Student: The target is a PqqA binding protein from Pseudomonadota: MGTERCNCIKVRGRVLTALTLQSIPRVSPGFRLQYEPAQECHVLLYPEGMVKLNQTAGEILSRCDGQRSVNEVVAELEQAFSTTGLETDVMAFMTLAKEQLWLSWE

The starting binder is a nanobody, numbered sequentially along its chain: QVQLVESGGGLVQPGGSLRLSCVASGFTKNPDIRIYMGWFRQAPGKEREGLSLISIDPGGDTSYSDSVKGRFTISRDNAKNTVYLQMNSLKPEDTAVYYCVAKLLSPWFEHDYWGQGTQVTVSS

The predicted pose of the binder on its target:
Amino acid sequence: MGTERCNCIKVRGRVLTALTLQSIPRVSPGFRLQYEPAQECHVLLYPEGMVKLNQTAGEILSRCDGQRSVNEVVAELEQAFSTTGLETDVMAFMTLAKEQLWLSWE
Amino acid sequence: QVQLVESGGGLVQPGGSLRLSCVASGFTKNPDIRIYMGWFRQAPGKEREGLSLISIDPGGDTSYSDSVKGRFTISRDNAKNTVYLQMNSLKPEDTAVYYCVAKLLSPWFEHDYWGQGTQVTVSS
Repeated sequence: MGTERCNCIKVRGRVLTALTLQSIPRVSPGFRLQYEPAQECHVLLYPEGMVKLNQTAGEILSRCDGQRSVNEVVAELEQAFSTTGLETDVMAFMTLAKEQLWLSWE
Repeated sequence: QVQLVESGGGLVQPGGSLRLSCVASGFTKNPDIRIYMGWFRQAPGKEREGLSLISIDPGGDTSYSDSVKGRFTISRDNAKNTVYLQMNSLKPEDTAVYYCVAKLLSPWFEHDYWGQGTQVTVSS
């Protein structure tokens, strides 16, 4: 079991892959976001499985279409939920989603 | 990208023992994700039944269903990303396909990864 592949990922933590407010996130190819009425939640589908998302995660991913910056996604969610201060939570989720290979950005 | 590979299934006589293994790979460490691993089984014509879970976090907390408590023991090898199910005093009703599962939980999602399953048959 080689460890060199994991080191490459960490060594390559370059600025272009770091999440910023100007990043433009997109749900990765091979995953499809879908609302499942029977389960009353969004799911993220891929050939080998399904991820069950909470409401917040589903709303975030539904706006990650490659045409909105992170800042725009945060602003839309704050308006949609009539709240402020979502930046930290949204970016934490996006970082986690990138690690899971669900999300990518330019 | 998480992969689970089971081994150790087979044919065994009533009263016998088997030890199942599940090797996991592809986990990404994240402080917001808790990981549990364990075993489920499904007999023909029955619903899938949870048997045992073990926390992969420090501490190694375990749980068992009433149907296997006292006969089955879950354990892990920290260095090998492997969990084991020691099955003793096997009965014909233990005949099933046994699945390794990894359960990833966070505030935002839950996601189960399943192995392909390994057949356990208890009969004369």

Where do they meet?

Tutor: The binder's CDR3 loop lies along target residues Val51 to Asn54, reaching Tyr46, Trp102 and a helix bearing Phe93 and Leu96. CDR1 also touches that helix. Every structure and effect here comes from computational prediction, not measurement.

Student: Take Phe109Ile + Glu110Trp in CDR3. Phe109 rests against target Val51, Leu53, Leu96 and Trp102, while Glu110 pairs backbones with target Lys52. How does this mutant compare with the start, our baseline?

Tutor: It is predicted to bind worse, with no reliable pose. Losing the aromatic ring may matter, but either substitution could be responsible.

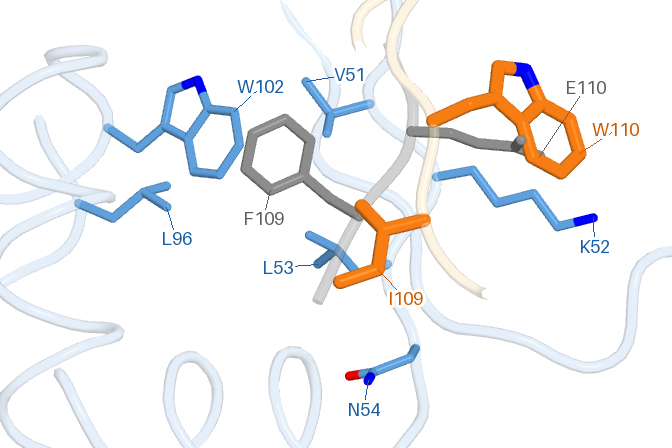
Phe109Ile + Glu110Trp overlaid on the earlier pose near target Val51, Lys52 and Trp102, with old side chains gray, new ones orange and target residues blue. These views use one predicted model apiece and draw its polar contacts as dashes; the description keeps to bonds found in a majority of the models.

Student: Binder Pro107 makes a backbone hydrogen bond to target Asn54. Tighter or looser after Pro107Arg?

Tutor: Much tighter in the prediction, so this becomes the baseline. Arginine keeps that bond and adds a salt bridge to target Asp89. Reaching this negative charge probably explains the gain.

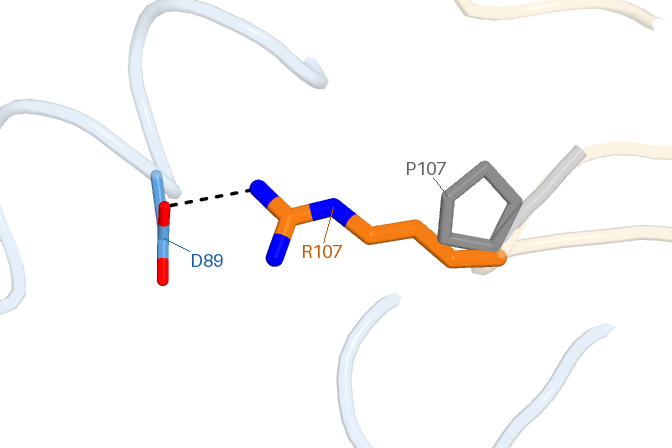
Pro107Arg beside target Asp89.

Student: Binder Trp108 pairs backbones with target Asn54 and leans on Ala57 and Phe93. Is binding up, down or flat after Trp108Leu?

Tutor: Predicted binding is sharply down, and the binder's placement becomes uncertain. Leucine is hydrophobic, but presumably cannot cover the surface that a broad ring does.

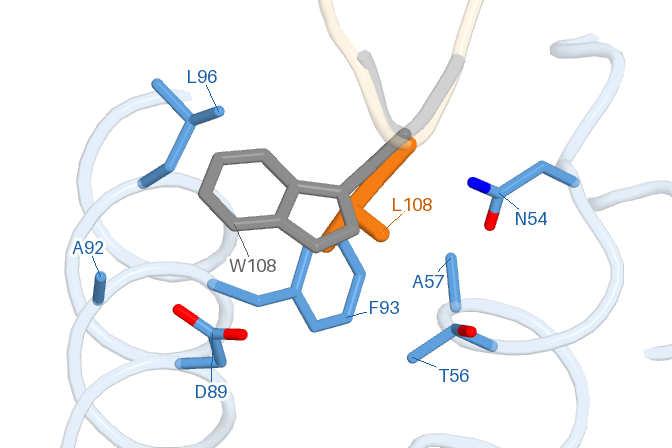
Trp108Leu overlaid on the earlier pose near target Asn54, Ala57 and Phe93.

Student: Does Phe109Tyr, amid target Val51, Leu53, Leu96 and Trp102, damage binding?

Tutor: It does; modelled binding suffers greatly. Tyrosine touches the same residues, so the contacts don't explain it. Its hydroxyl may be costly to bury among hydrophobic side chains.

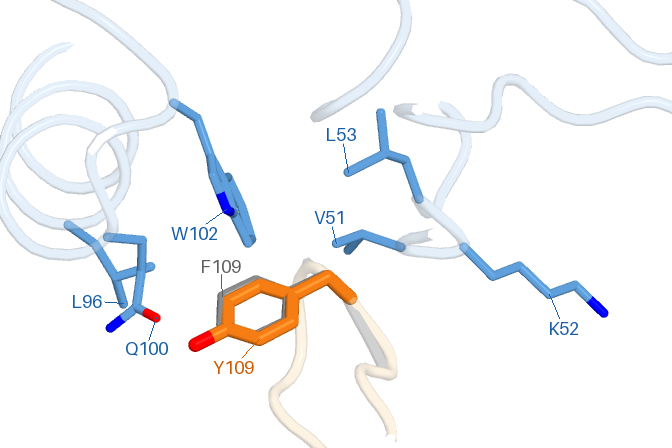
Phe109Tyr among target Val51, Leu53, Leu96 and Trp102.

Student: In CDR3, Leu104 grazes target Gln100, and Glu110 has its backbone bond to target Lys52. Would Leu104Gln + Glu110Gly help or hurt?

Tutor: It is expected to hurt, though both contacts survive. Glycine might make the loop too flexible, but its effect cannot be separated from the glutamine's.

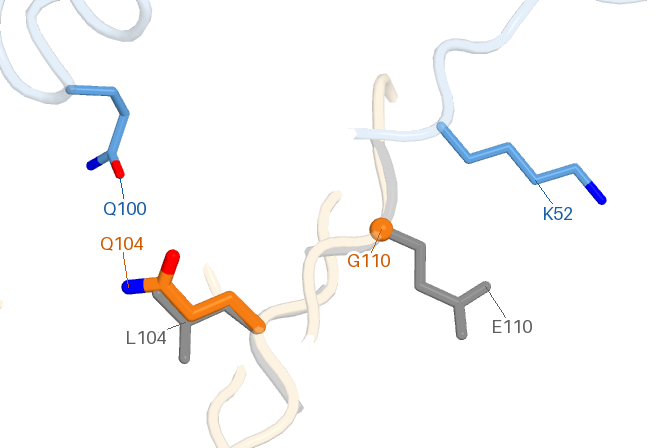
Leu104Gln + Glu110Gly with target Lys52 and Gln100.

Student: Trp108Tyr + Phe109Gln changes the rings touching target Phe93 and Trp102, respectively. Does it make a better binder?

Tutor: No, a far worse one by prediction, without a dependable pose. Both positions become more polar, which probably suits this hydrophobic surface poorly.

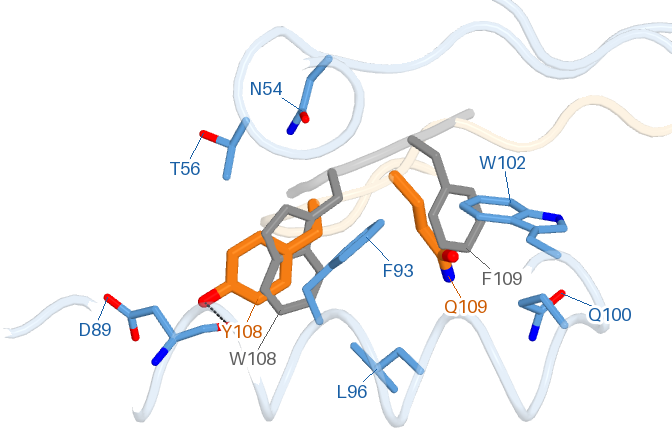
Trp108Tyr + Phe109Gln near target Phe93, Leu96 and Trp102.

Student: His111 in CDR3 touches target Val51 and Tyr46, hydrogen bonding to the latter. How does His111Leu compare with the baseline?

Tutor: Its computed binding is worse. Leucine touches both residues but cannot make the hydrogen bond, which seems useful in this pose.

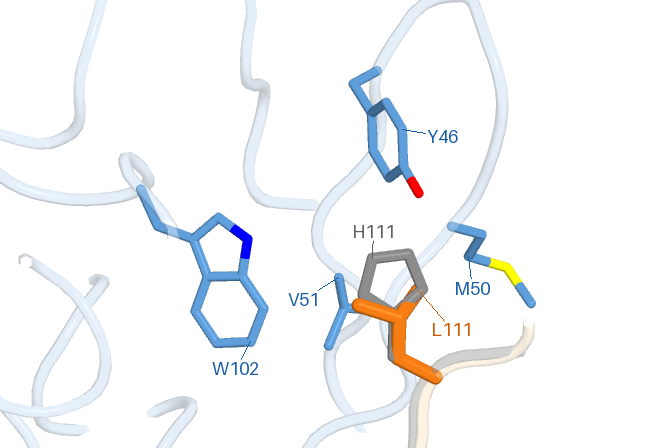
His111Leu beside target Tyr46 and Val51.

Student: Asn30 in CDR1 touches target Leu96 and hydrogen bonds to Glu99, while binder Phe109 fills the patch around target Leu53. Tighter or looser after Asn30Ser + Phe109Met?

Tutor: Far looser, the prediction says, with no trustworthy pose. Flexible methionine may replace a rigid ring poorly, though serine's shorter reach could also contribute.

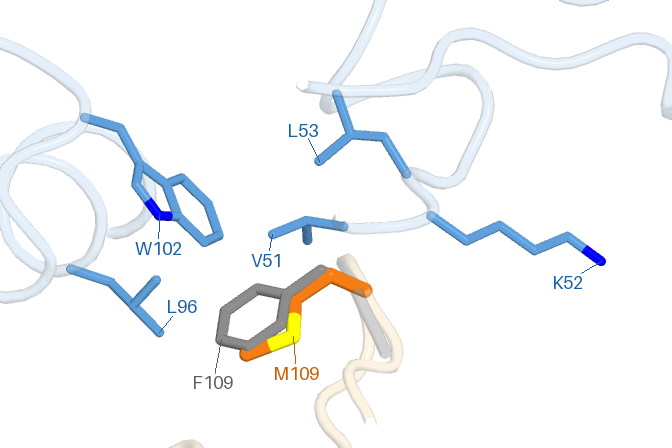
Phe109Met among target Val51, Leu53, Leu96 and Trp102.

Student: Arg107Pro + His111Asn replaces the partners of target Asp89 and Tyr46. Up, down or flat?

Tutor: Far down in predicted binding, and no clear pose emerges. Restoring proline removes the charge that helped earlier, so asparagine's own effect is unknown.

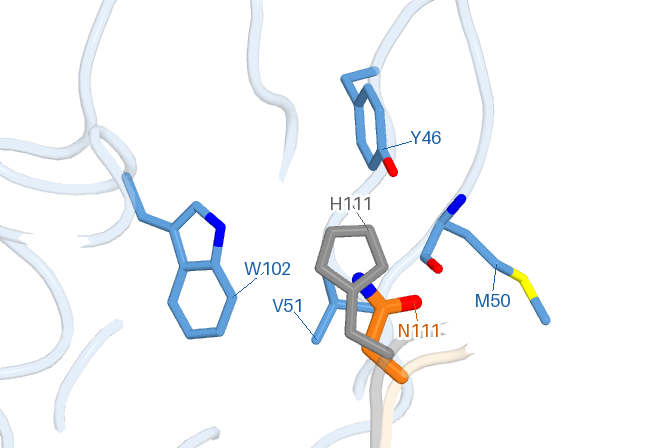
His111Asn near target Tyr46 and Val51.

Student: Binder Asn30 bonds to target Glu99, and binder Trp108 lies against target Ala57 and Phe93. Does Asn30Ile + Trp108Tyr damage binding?

Tutor: Yes, expected binding suffers badly, and the pose is unresolved. Both mutants containing Tyr108 fare poorly, which casts suspicion on it, but each carries another substitution. Here isoleucine also lacks the amide that bonded to the target.

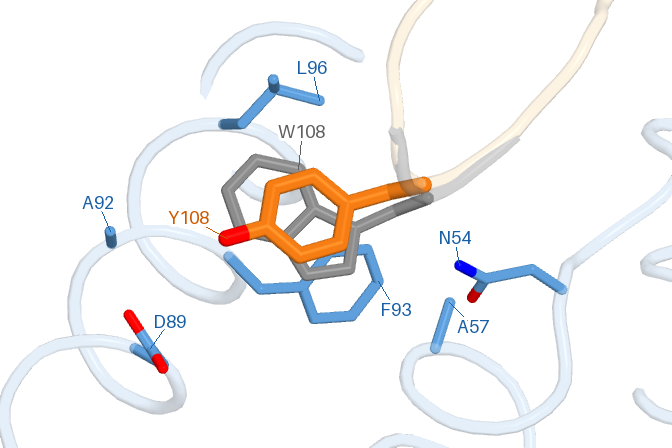
Trp108Tyr near target Ala57, Phe93 and Leu96.

Student: Would Arg107Thr + Trp108Thr, replacing the salt bridge to target Asp89 and the ring against Phe93, help or hurt?

Tutor: Hurt, heavily, in a prediction that leaves the binder's position uncertain. Short threonines probably supply neither arginine's reach nor tryptophan's surface.

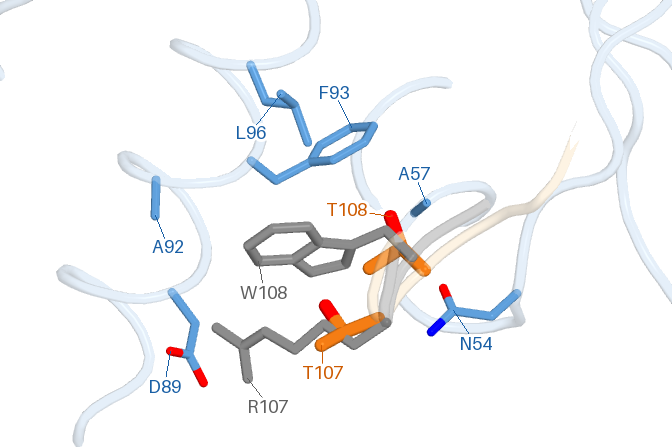
Arg107Thr + Trp108Thr overlaid on the earlier pose near target Asp89 and Phe93.

Student: Trp108Lys puts a charge where the ring meets target Ala57 and Phe93. Is that a better binder?

Tutor: No, it is predicted to be worse. The pose shifts: Lys108 takes over the salt bridge to target Asp89 from binder Arg107, and binder Phe109 loses target Val51. The binder's N-terminus gains contacts with target Tyr46 and Glu48. These gains may only partly repay the losses.

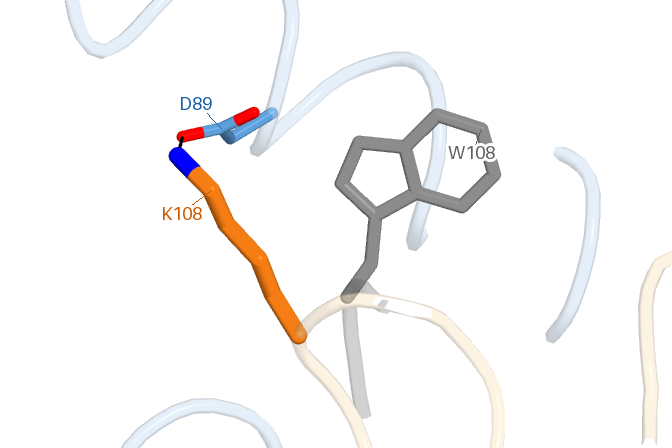
Trp108Lys beside target Asp89, with the old binder overlaid on the new pose.

Student: Ile33 in CDR1 rests on target Leu96, which Ser106 in CDR3 only brushes. How does Ile33Arg + Ser106Thr compare with the baseline?

Tutor: It binds worse, as modelled. Both new residues contact target Leu96, and Arg33 forms a salt bridge with target Glu99. Despite further gains elsewhere, the hydrogen bonds from binder Glu110 and His111 to target Lys52 and Tyr46 disappear, apparently a poor trade.

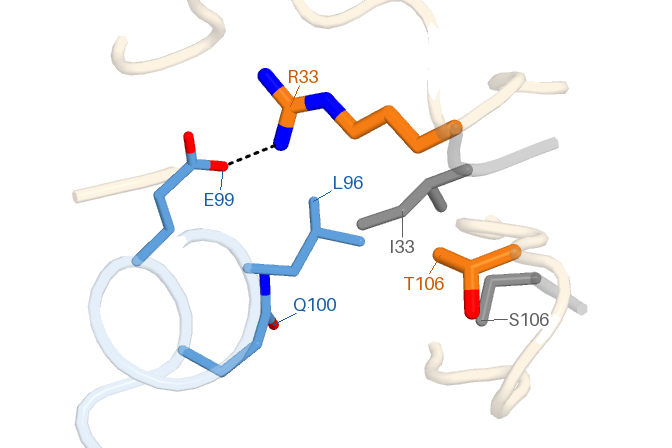
Ile33Arg + Ser106Thr near target Leu96, Glu99 and Gln100.

Student: Pro58 in CDR2 has no consistent target contact, while Trp108 meets target Ala57 and Phe93. Tighter or looser after Pro58Ser + Trp108Phe?

Tutor: Neither, really, by prediction, so the baseline stays. Phe108 keeps the backbone pairing with target Asn54 and touches Asp89, Ala92, Phe93 and Leu96. A nonpolar aromatic ring seems an adequate replacement.

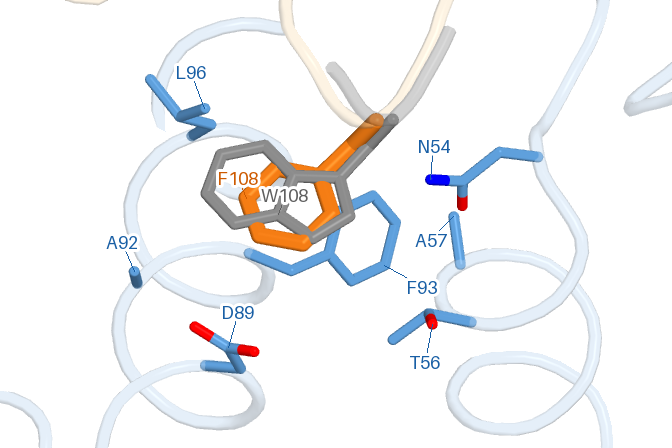
Trp108Phe beside target Asp89, Ala92, Phe93 and Leu96.

Student: Trp108Gly removes the side chain against target Ala57 and Phe93 altogether. Up, down or flat?

Tutor: Computed binding is steeply down. The binder adopts a different pose, with Gly108 just skimming target Asn54. The ring probably helps hold the backbone pairing in place.

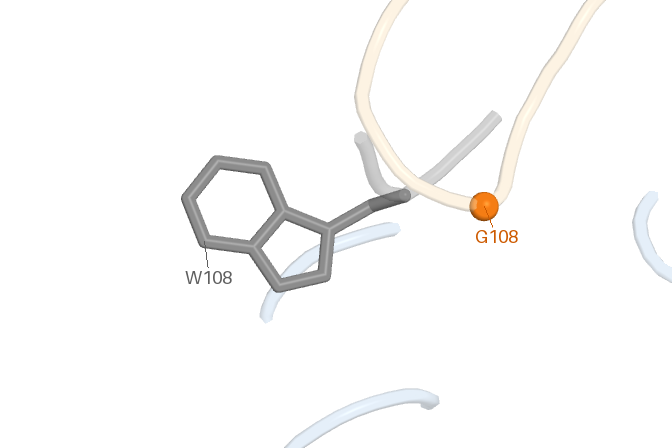
Trp108Gly, with the old binder overlaid on the new pose.

Student: Lys29Ser + Trp108Phe changes a CDR1 residue with no lasting contact and that same ring on target Phe93. Does it damage binding?

Tutor: It doesn't; predicted binding is stable, and the baseline is unchanged. Phe108 again meets target Ala92, Phe93 and Leu96, and binder Asp32 also reaches that leucine. This strengthens the inference that phenylalanine is tolerated.

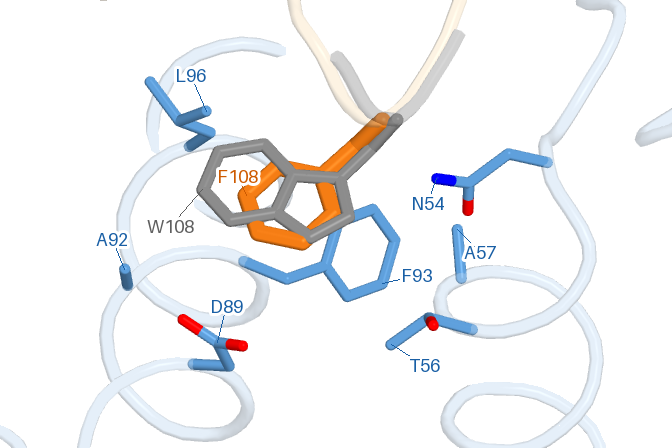
Trp108Phe near target Asn54, Ala92, Phe93 and Leu96.

Student: Would His111Ser, at the contact with target Tyr46 and Val51, help or hurt?

Tutor: It is predicted to hurt greatly. Serine retains only target Val51. Losing both packing and hydrogen bonding to Tyr46 may explain why it costs more than leucine.

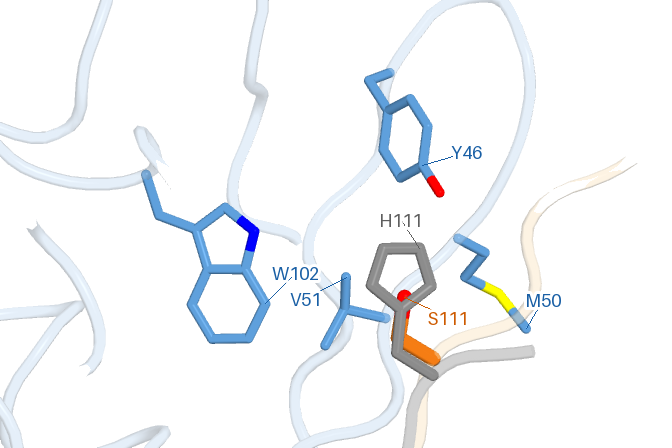
His111Ser near target Tyr46 and Val51.

Student: Gly59 in CDR2 has no regular target contact, and His111 bonds to target Tyr46 and touches Val51. Does Gly59Ser + His111Val make a better binder?

Tutor: Yes, a far better one in the prediction, and it becomes the baseline. The pose shifts, placing Val111 against target Val51, Leu53 and Trp102, where binder Phe109 sat. Binder residues 107 and 108 lose their backbone bonds to target Asn54, and binder Ile33 leaves target Leu96, while the binder's N-terminus gains target Phe31 and Tyr46. Compact, hydrophobic valine may favor this arrangement, but Ser59 could share the credit.

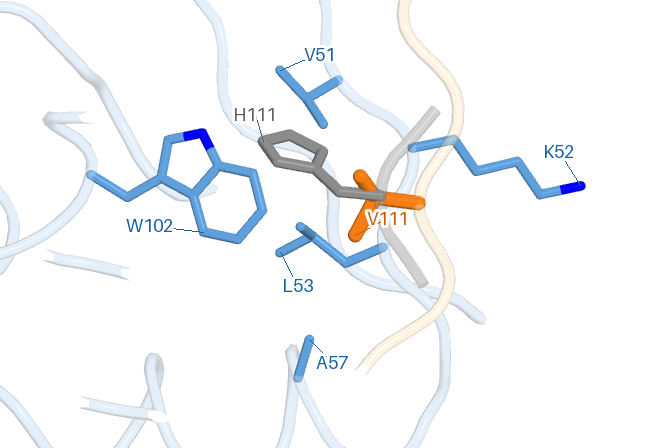
His111Val among target Val51, Leu53 and Trp102, with the old binder overlaid on the new pose.

Student: Arg34 in CDR1 makes no persistent contact, and Val111 now sits against target Val51, Leu53 and Trp102. How does Arg34Lys + Val111Ile compare?

Tutor: It is expected to bind far worse. Ile111 touches target Tyr46 and Val51, the older bonds to Asn54 return, and those N-terminal contacts vanish. Isoleucine, like leucine, may be too bulky for valine's niche, although Lys34 is not tested alone.

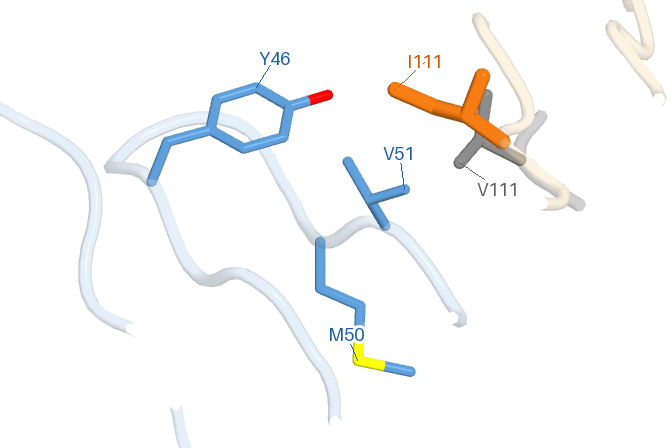
Val111Ile near target Tyr46, Met50 and Val51, with the old binder overlaid on the new pose.

Student: Which design is best overall?

Tutor: Gly59Ser + Pro107Arg + His111Val, predicted to bind far better than the start: QVQLVESGGGLVQPGGSLRLSCVASGFTKNPDIRIYMGWFRQAPGKEREGLSLISIDPSGDTSYSDSVKGRFTISRDNAKNTVYLQMNSLKPEDTAVYYCVAKLLSRWFEVDYWGQGTQVTVSS

In its confidently modelled interface, binder Glu110, Asp112 and Trp114 pair backbones with target Asn54, Lys52 and Met50, respectively. The pairing has slid two residues along CDR3.

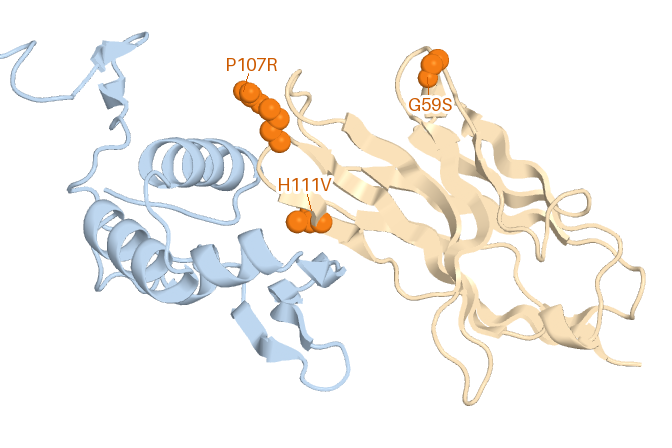
The final complex, with the target pale blue, the binder pale orange and side chains that differ from the start as orange spheres.

Student: So what does this target want from a binder?

Tutor: The predictions favor a CDR3 that pairs with the target's strand and covers the hydrophobic surface beside it. At binder position 108 they favor tryptophan against target Ala92, Phe93 and Leu96, with phenylalanine tolerated in the earlier pose. At 109 they favor phenylalanine against target Leu96 and Trp102. At 111, valine, tested together with Ser59, fits against target Val51 and Leu53, while binder Tyr113 and the N-terminus cover target Tyr46. Binder Arg107 helps in the earlier pose, although its salt bridge is absent from the final one.

They disfavor small, aliphatic or charged residues at 108, even an added hydroxyl at 109, and serine or larger aliphatic residues at 111. A new salt bridge is also unlikely to pay if it displaces existing hydrogen bonds and packing.